Q: The target is a DUF2379 domain-containing protein from Corallococcus.

Target sequence: MVEDLEGDWHQLRTLDTRVQQGGTMALDEPLRALLRRAGPSLAMTDSEVEAGLRTPEAAMALLHEMRQRVTEGSRRLGDALHRMYRLRDQGDLDGARQQLRDVLAVEVVPYYRELAEGQLADLD

Starting nanobody binder: DVQLVESGGGSVQAGGSLRLSCAASGKTVIFDAMGWFRQAPGKEREGVAAGFADGSRTYYADSVKGRFTVSLDNAENTVYLQMNSLKPEDTALYYCAATKAHLVGLYLPDLFKYWGQGTQVTVSS

Here is the predicted structure of the unmutated complex.
């Protein structure tokens, strides 16, 4: 459930896009449940999530931050994987490893970290 | 079940152009990333071009960069591949692929859970 990218993370993106385009968002129980479920998967503490649930404005900010962690993590890892495979195919294994280490130096999201760690291990 | 349907393949002389398109057969599934893979006779399947459905990031294989352009139409849930300056080396069966996961990579086909049947592209000298 925590790593369900097809469900909770998709809903975060859909809702945030609607809000950023001027749509409205009710801070109802389904939204609260979504943000609580998604928080751990995005390296947010229960305290951070609950602070975001205090007002509709705070929830919109939390939703956007969560969406940004999904989007930025995916872009960061996707770019790094592209560079890593090219460097590996050229025989530059040290350069390939560095691409993944650079991700791990800044990435907090467990899913993206685990993927980066797995790919780094496969290079050895 | 959702199926991806490619169209636009065919035969063309070197230097020519083709435009591939791929659409989902149902409308209830929204993909976060889509792209194109190809397999030439006797070779491994390779990633060609892929990107996020919102157009925020795209990736191209070095062998096609500058000649091919991937584009996505969010309103139609469709991905296109514009192929210009085609070479005989581009001859292959081209597959459309998609995922609901928010991650894309040309070198990790296992990330893509939805695949089309392929459309043949043949480039003659």
């Amino acid at each position: 459930m925590v790593e369900d990218l097809e469900g909770d993370w998709h809903q975060l993106r859909t809702l945030d896009t609607r809000v950023q385009q001027g749509g409205t968002m009710a801070l109802d129980e389904p939204l609260r449940a979504l943000l609580r479920r998604a928080g751990p998967s995005l390296a947010m503490t229960d305290s951070e999530v609950e602070a975001g649930l205090r007002t509709p404005e705070a929830a919109m900010a939390l939703l956007h931050e969560m969406r940004q962690r999904v989007t930025e993590g995916s872009r960061r890892l996707g770019d790094a994987l592209h560079r890593m495979y090219r460097l590996r195919d050229q025989g530059d294994l040290d350069g390939a490893r560095q691409q993944l280490r650079d991700v791990l130096a800044v990435e907090v999201v467990p899913y993206y970290r685990e993927l980066a760690e797995g790919q780094l291990a496969d290079l050895d | 079940d959702v199926q991806l349907v490619e169209s636009g393949g065919g035969s063309v002389q070197a230097g020519g152009s083709l435009r591939l398109s791929c659409a989902a057969s149902g409308k209830t599934v929204i993909f976060d990333a889509m792209g194109w893979f190809r397999q030439a006779p006797g070779k491994e399947r390779e990633g060609v071009a892929a990107g996020f459905a919102d157009g925020s990031r795209t990736y191209y294989a070095d062998s096609v960069k500058g000649r091919f352009t991937v584009s996505l139409d969010n309103a139609e849930n469709t991905v296109y591949l514009q192929m210009n300056s085609l070479k005989p080396e581009d001859t292959a069966l081209y597959y459309c692929a998609a995922t609901k996961a928010h991650l894309v990579g040309l070198y990790l086909p296992d990330l893509f859970k939805y695949w089309g049947q392929g459309t043949q592209v043949t480039v003659s000298s």

Every structure and binding outcome here comes from prediction rather than measurement.

With threonine in place of both Asp54 and Val104 in the binder, would the complex be more or less stable?

A: Less stable, by prediction. Asp54 in CDR2 forms a salt bridge to the target's Arg13, which neutral threonine cannot replace, while Val104 in CDR3 only grazes the target. The variant has no reliable pose to show which mutation matters, and the starting design remains the baseline.

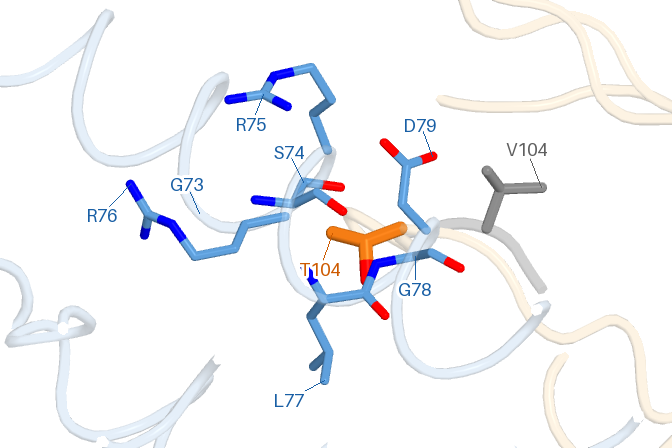
Threonine in place of Val104, overlaid on the earlier pose near target Ser74 and Gly78, with the old side chain gray, the new orange and target residues blue. The close-ups each come from a single predicted structure, whose polar contacts are dashed; some don't hold up in repeat predictions, and the text doesn't count them.

Q: How does leucine in place of Phe52 alter recognition of the target?

A: Predicted recognition improves greatly, making this the baseline. The CDR2 phenylalanine rests against target Ser74, which leucine hardly reaches. Elsewhere, binder Leu108 gains contact with target Gln119, and binder Leu111 with target Leu115, so the smaller residue may let CDR3 settle differently.

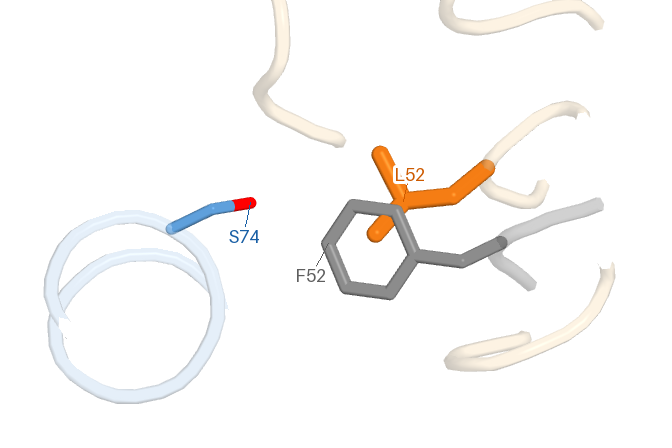
Leucine in place of Phe52, beside target Ser74.

Q: Briefly, what do proline in place of Leu103 and phenylalanine in place of Leu111 do to binding?

A: They severely impair predicted binding and are dropped. These CDR3 leucines lie against target Leu77 and Leu115, respectively. Proline could distort the loop, or phenylalanine crowd its neighbours, but no dependable pose emerges.

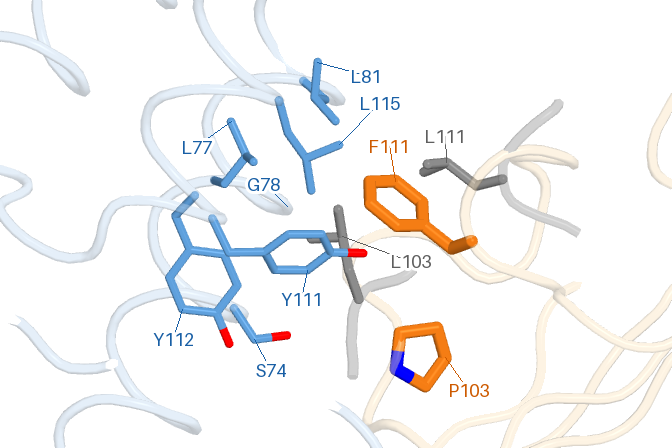
Proline in place of Leu103 and phenylalanine in place of Leu111, near target Leu77 and Leu115.

Q: True or false: with asparagine in place of Lys100 and glycine in place of Leu103, the variant binds less tightly than the baseline.

A: True, far less tightly in the model, so the baseline stands. Binder Lys100 only brushes target Glu6, while glycine removes the side chain that meets target Leu77. Lost hydrophobic contact and a floppier CDR3 are plausible causes, though the pose is uncertain.

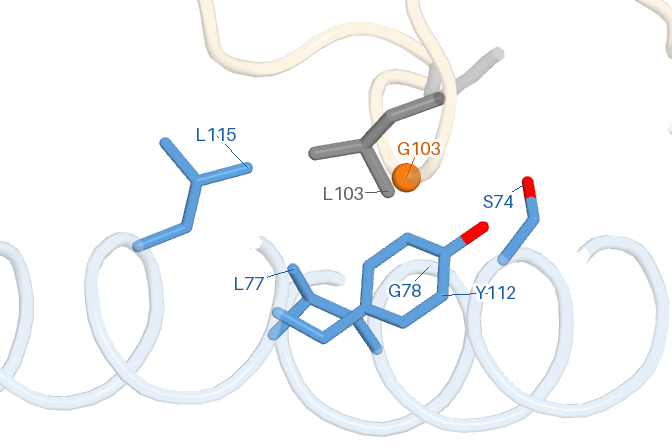
Glycine in place of Leu103, near target Leu77 and Tyr112.

Q: Should I worry about binding with isoleucine in place of Leu103 and lysine in place of Tyr107?

A: Yes, it is predicted to worsen, and neither is kept. Isoleucine trades contact with target Leu77 for a backbone hydrogen bond to Ser74. Lysine lies along target Leu81 and Tyr85, whereas the CDR3 tyrosine meets His82 and Tyr85. The binder also shifts, and its Arg57 loses a salt bridge to target Asp79, which gains elsewhere apparently fail to offset.

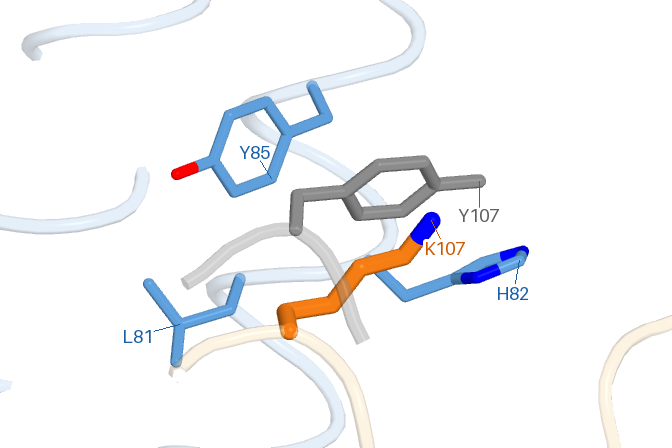
Lysine in place of Tyr107, with target Leu81, His82 and Tyr85.

Q: Would isoleucine in place of Leu106 make the complex more or less stable?

A: Much less stable, as computed, so leucine stays. It merely skims target His82, and isoleucine makes no lasting contact. However, binder Tyr59 loses its hydrogen bonds and packing with target Asp79. Branching closer to the backbone may reshape CDR3 enough to disturb CDR2.

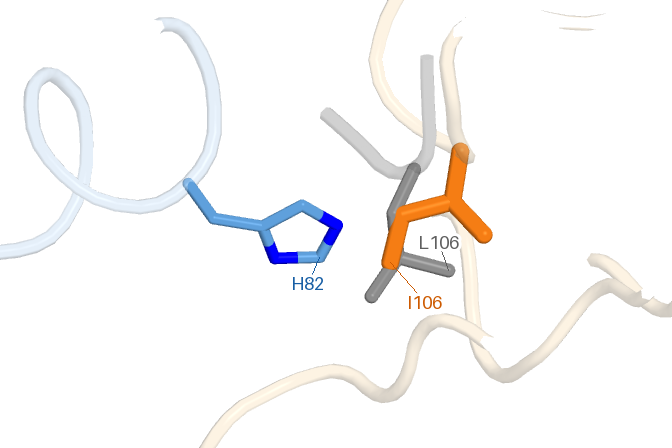
Isoleucine in place of Leu106, near target His82.

Q: What happens to recognition with asparagine in place of Tyr107?

A: Modelled recognition worsens sharply, and the baseline holds. Tyrosine spans target His82 and Tyr85, but asparagine keeps only Tyr85 and the binder moves. A small polar amide probably cannot match a broad aromatic face against those rings.

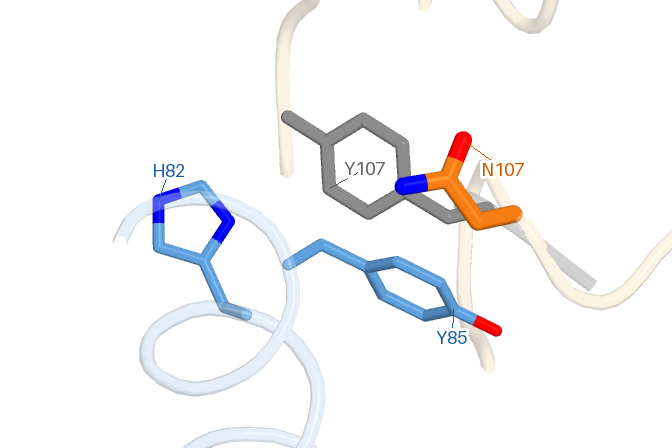
Asparagine in place of Tyr107, beside target His82 and Tyr85.

Q: In short, how do lysine in place of Ala101 and serine in place of Gly105 affect binding?

A: They improve predicted binding, and both CDR3 mutations join the baseline. Alanine offers target Glu6 a backbone hydrogen bond, whereas lysine forms a salt bridge with it and lies against both Glu6 and target Tyr111. Serine lightly touches target Leu81. Binder Leu103 also gains target Tyr112, while binder Leu111 loses target Leu115. Charge pairing may help, but neither mutation is tested alone.

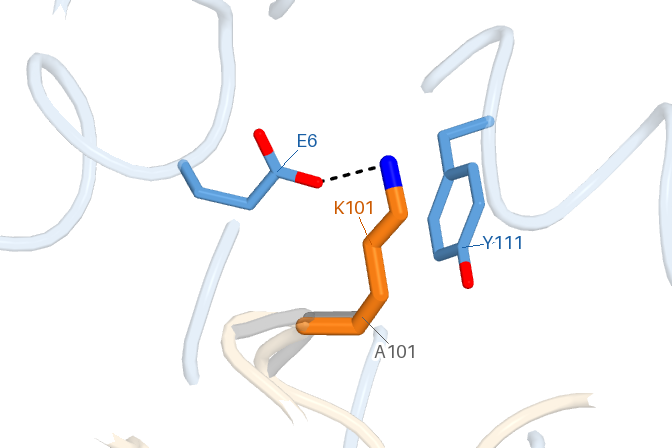
Lysine in place of Ala101, with target Glu6 and Tyr111.

Q: True or false: phenylalanine in place of Ile30, with serine in place of Leu103, loosens binding.

A: True, predicted binding is far weaker, and both are discarded. Either residue at position 30 in CDR1 contacts target His10. Serine hydrogen-bonds to target Tyr111 but gives up leucine's contacts with Leu77 and Tyr112, and binder His102 stops packing against target Arg13 and Ser74. A polar bond may be poor compensation for that snug fit.

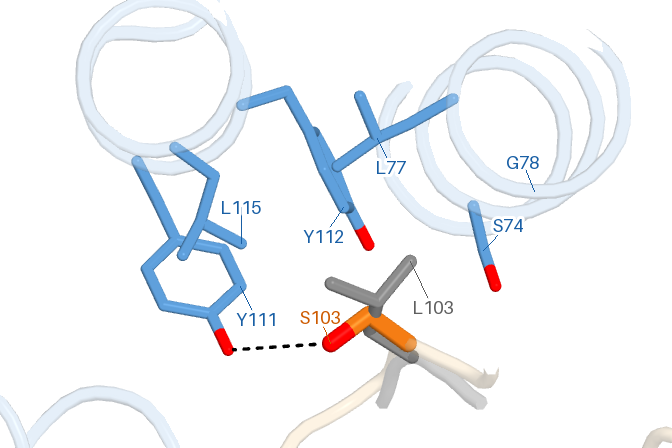
Serine in place of Leu103, among target Leu77, Tyr111 and Tyr112.

Q: Is glycine in place of Leu108 any cause for concern?

A: Yes, binding is expected to fall steeply, so leucine is retained. This CDR3 side chain sits against target Leu81 and Gln119. Glycine removes that surface and adds flexibility, perhaps explaining why no convincing pose appears.

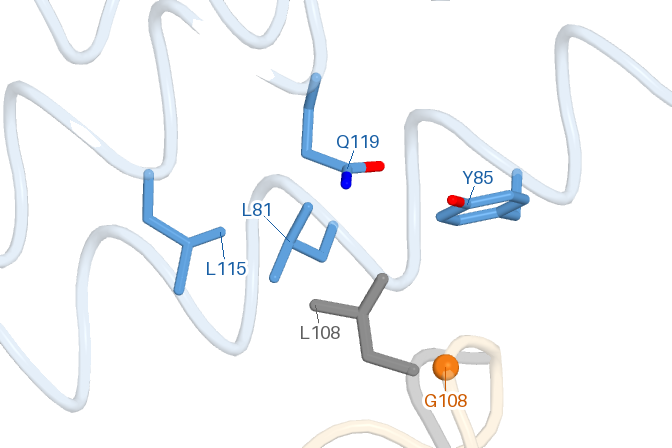
Glycine in place of Leu108, overlaid on the earlier pose near target Leu81 and Gln119.

Q: With arginine in place of Leu52 and histidine in place of Leu103, is the complex more or less stable?

A: Far less stable in the prediction, leaving the baseline unchanged. Arginine brings bulk and charge where leucine just grazes target Ser74, and histidine brings polarity beside target Leu77 and Tyr112. Either could hurt, and the pose is too uncertain to tell.

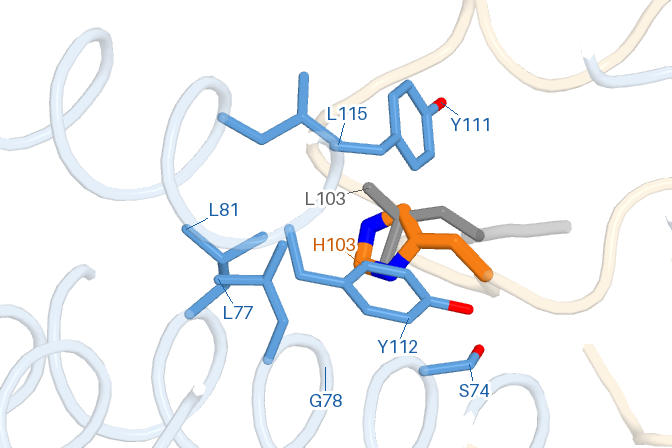
Histidine in place of Leu103, near target Leu77 and Tyr112.

Q: How does recognition respond to tyrosine in place of Asp32 and phenylalanine in place of Leu52?

A: Predicted recognition is about the same, so neither is adopted. In CDR1, Asp32 hydrogen-bonds to target His10 and pairs with Arg13, while tyrosine only brushes Arg13. Phenylalanine regains target Ser74, and binder His102 rearranges its contacts. Given leucine's earlier advantage, the mutations may offset each other, or that advantage may depend on context. The contacts do not settle it.

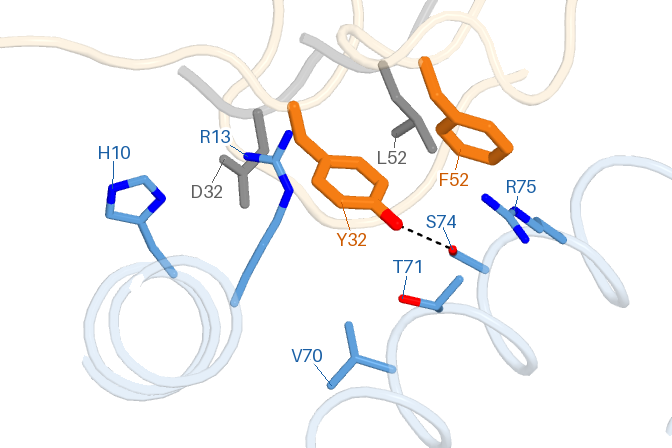
Tyrosine in place of Asp32 and phenylalanine in place of Leu52, with target His10, Arg13 and Ser74.

Q: Briefly, what about phenylalanine in place of Lys101 and tryptophan in place of Leu103?

A: They greatly impair modelled binding and are not carried forward. Both rings make broad contact: phenylalanine with target Leu5, Glu6, Trp9 and Tyr111, and tryptophan with target Ser74, Leu77, Leu81 and Leu115. The salt bridge to Glu6 disappears, however. That loss, or the strain of fitting two large rings, may outweigh the added contact.

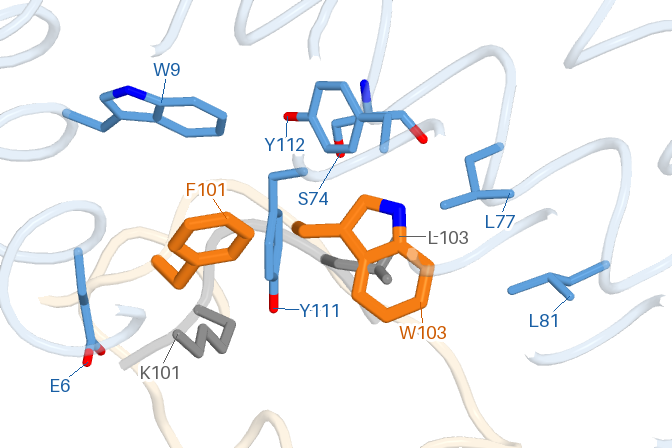
Phenylalanine in place of Lys101 and tryptophan in place of Leu103, near target Glu6, Trp9 and Leu77.

Q: True or false: tyrosine in place of Leu108 gives weaker binding than the baseline.

A: True, according to the prediction, so leucine remains. Tyrosine meets target Leu115 instead of Leu81 and Gln119, suggesting that its long, flat side chain fits this spot less well.

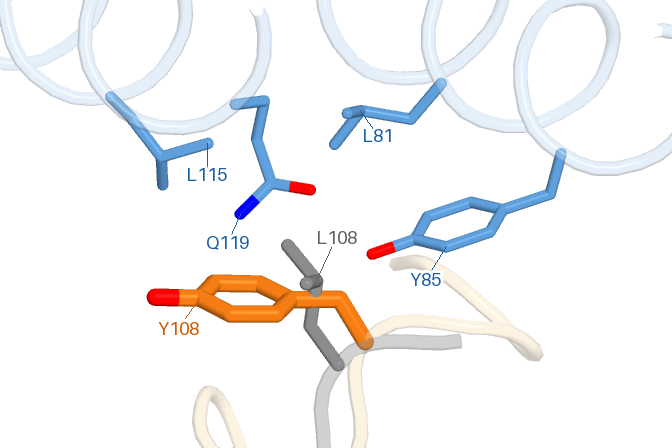
Tyrosine in place of Leu108, with target Leu81, Leu115 and Gln119.

Q: Should tyrosine in place of His102 worry me?

A: No, it is predicted to enhance binding and becomes the baseline. This CDR3 position keeps its packing against target Arg13, Val70 and Ser74 and its backbone hydrogen bonds to Ser74 and Tyr112. It loses a hydrogen bond to Arg13 but reaches target Thr71, so the larger ring probably fills the site better.

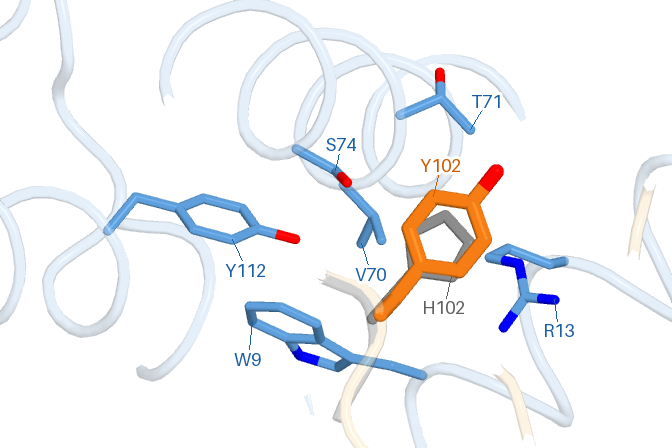
Tyrosine in place of His102, among target Arg13, Val70, Thr71 and Ser74.

Q: Which design comes out best overall?

A: The one with leucine in place of Phe52, lysine in place of Ala101, tyrosine in place of His102 and serine in place of Gly105. It has a confidently modelled interface and is predicted to bind far better than the starting design.

Its sequence: DVQLVESGGGSVQAGGSLRLSCAASGKTVIFDAMGWFRQAPGKEREGVAAGLADGSRTYYADSVKGRFTVSLDNAENTVYLQMNSLKPEDTALYYCAATKKYLVSLYLPDLFKYWGQGTQVTVSS

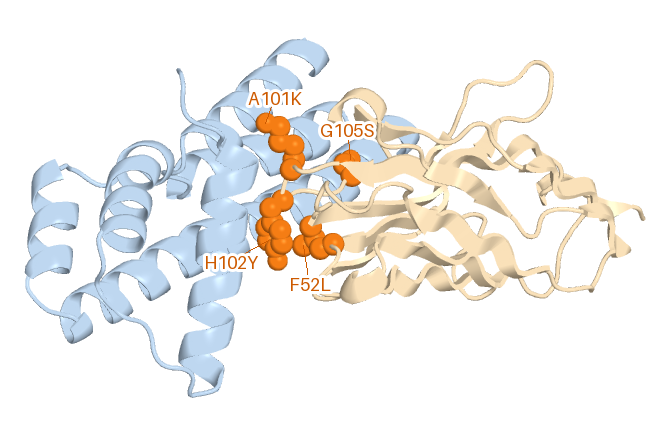
The whole final complex, with the target pale blue, the binder pale orange and the mutated side chains as orange spheres.

Q: What does this target want from a binder?

A: The predictions favor complementary charges along its helices: binder Asp32 with target Arg13, Arg57 with target Asp79, framework Asp62 with target Arg86, and Lys101 with target Glu6. Binder Tyr59 also hydrogen-bonds to Asp79. None of these is tested alone, and Asp32 appears replaceable in one combination.

In CDR3, they favor tyrosine at 102 against target Val70 and Thr71, leucine at 103 against target Leu77 and Tyr112, and tyrosine at 107 against target Tyr85. Leucine is also preferred at binder positions 52, 106 and 108, although none is a main contact in the final model.

They disfavor isoleucine at 106, asparagine at 107, and glycine or tyrosine at 108. Every variant replacing Leu103 also fares worse, though always alongside a second mutation, so keeping that medium-sized hydrophobic side chain looks the safest choice.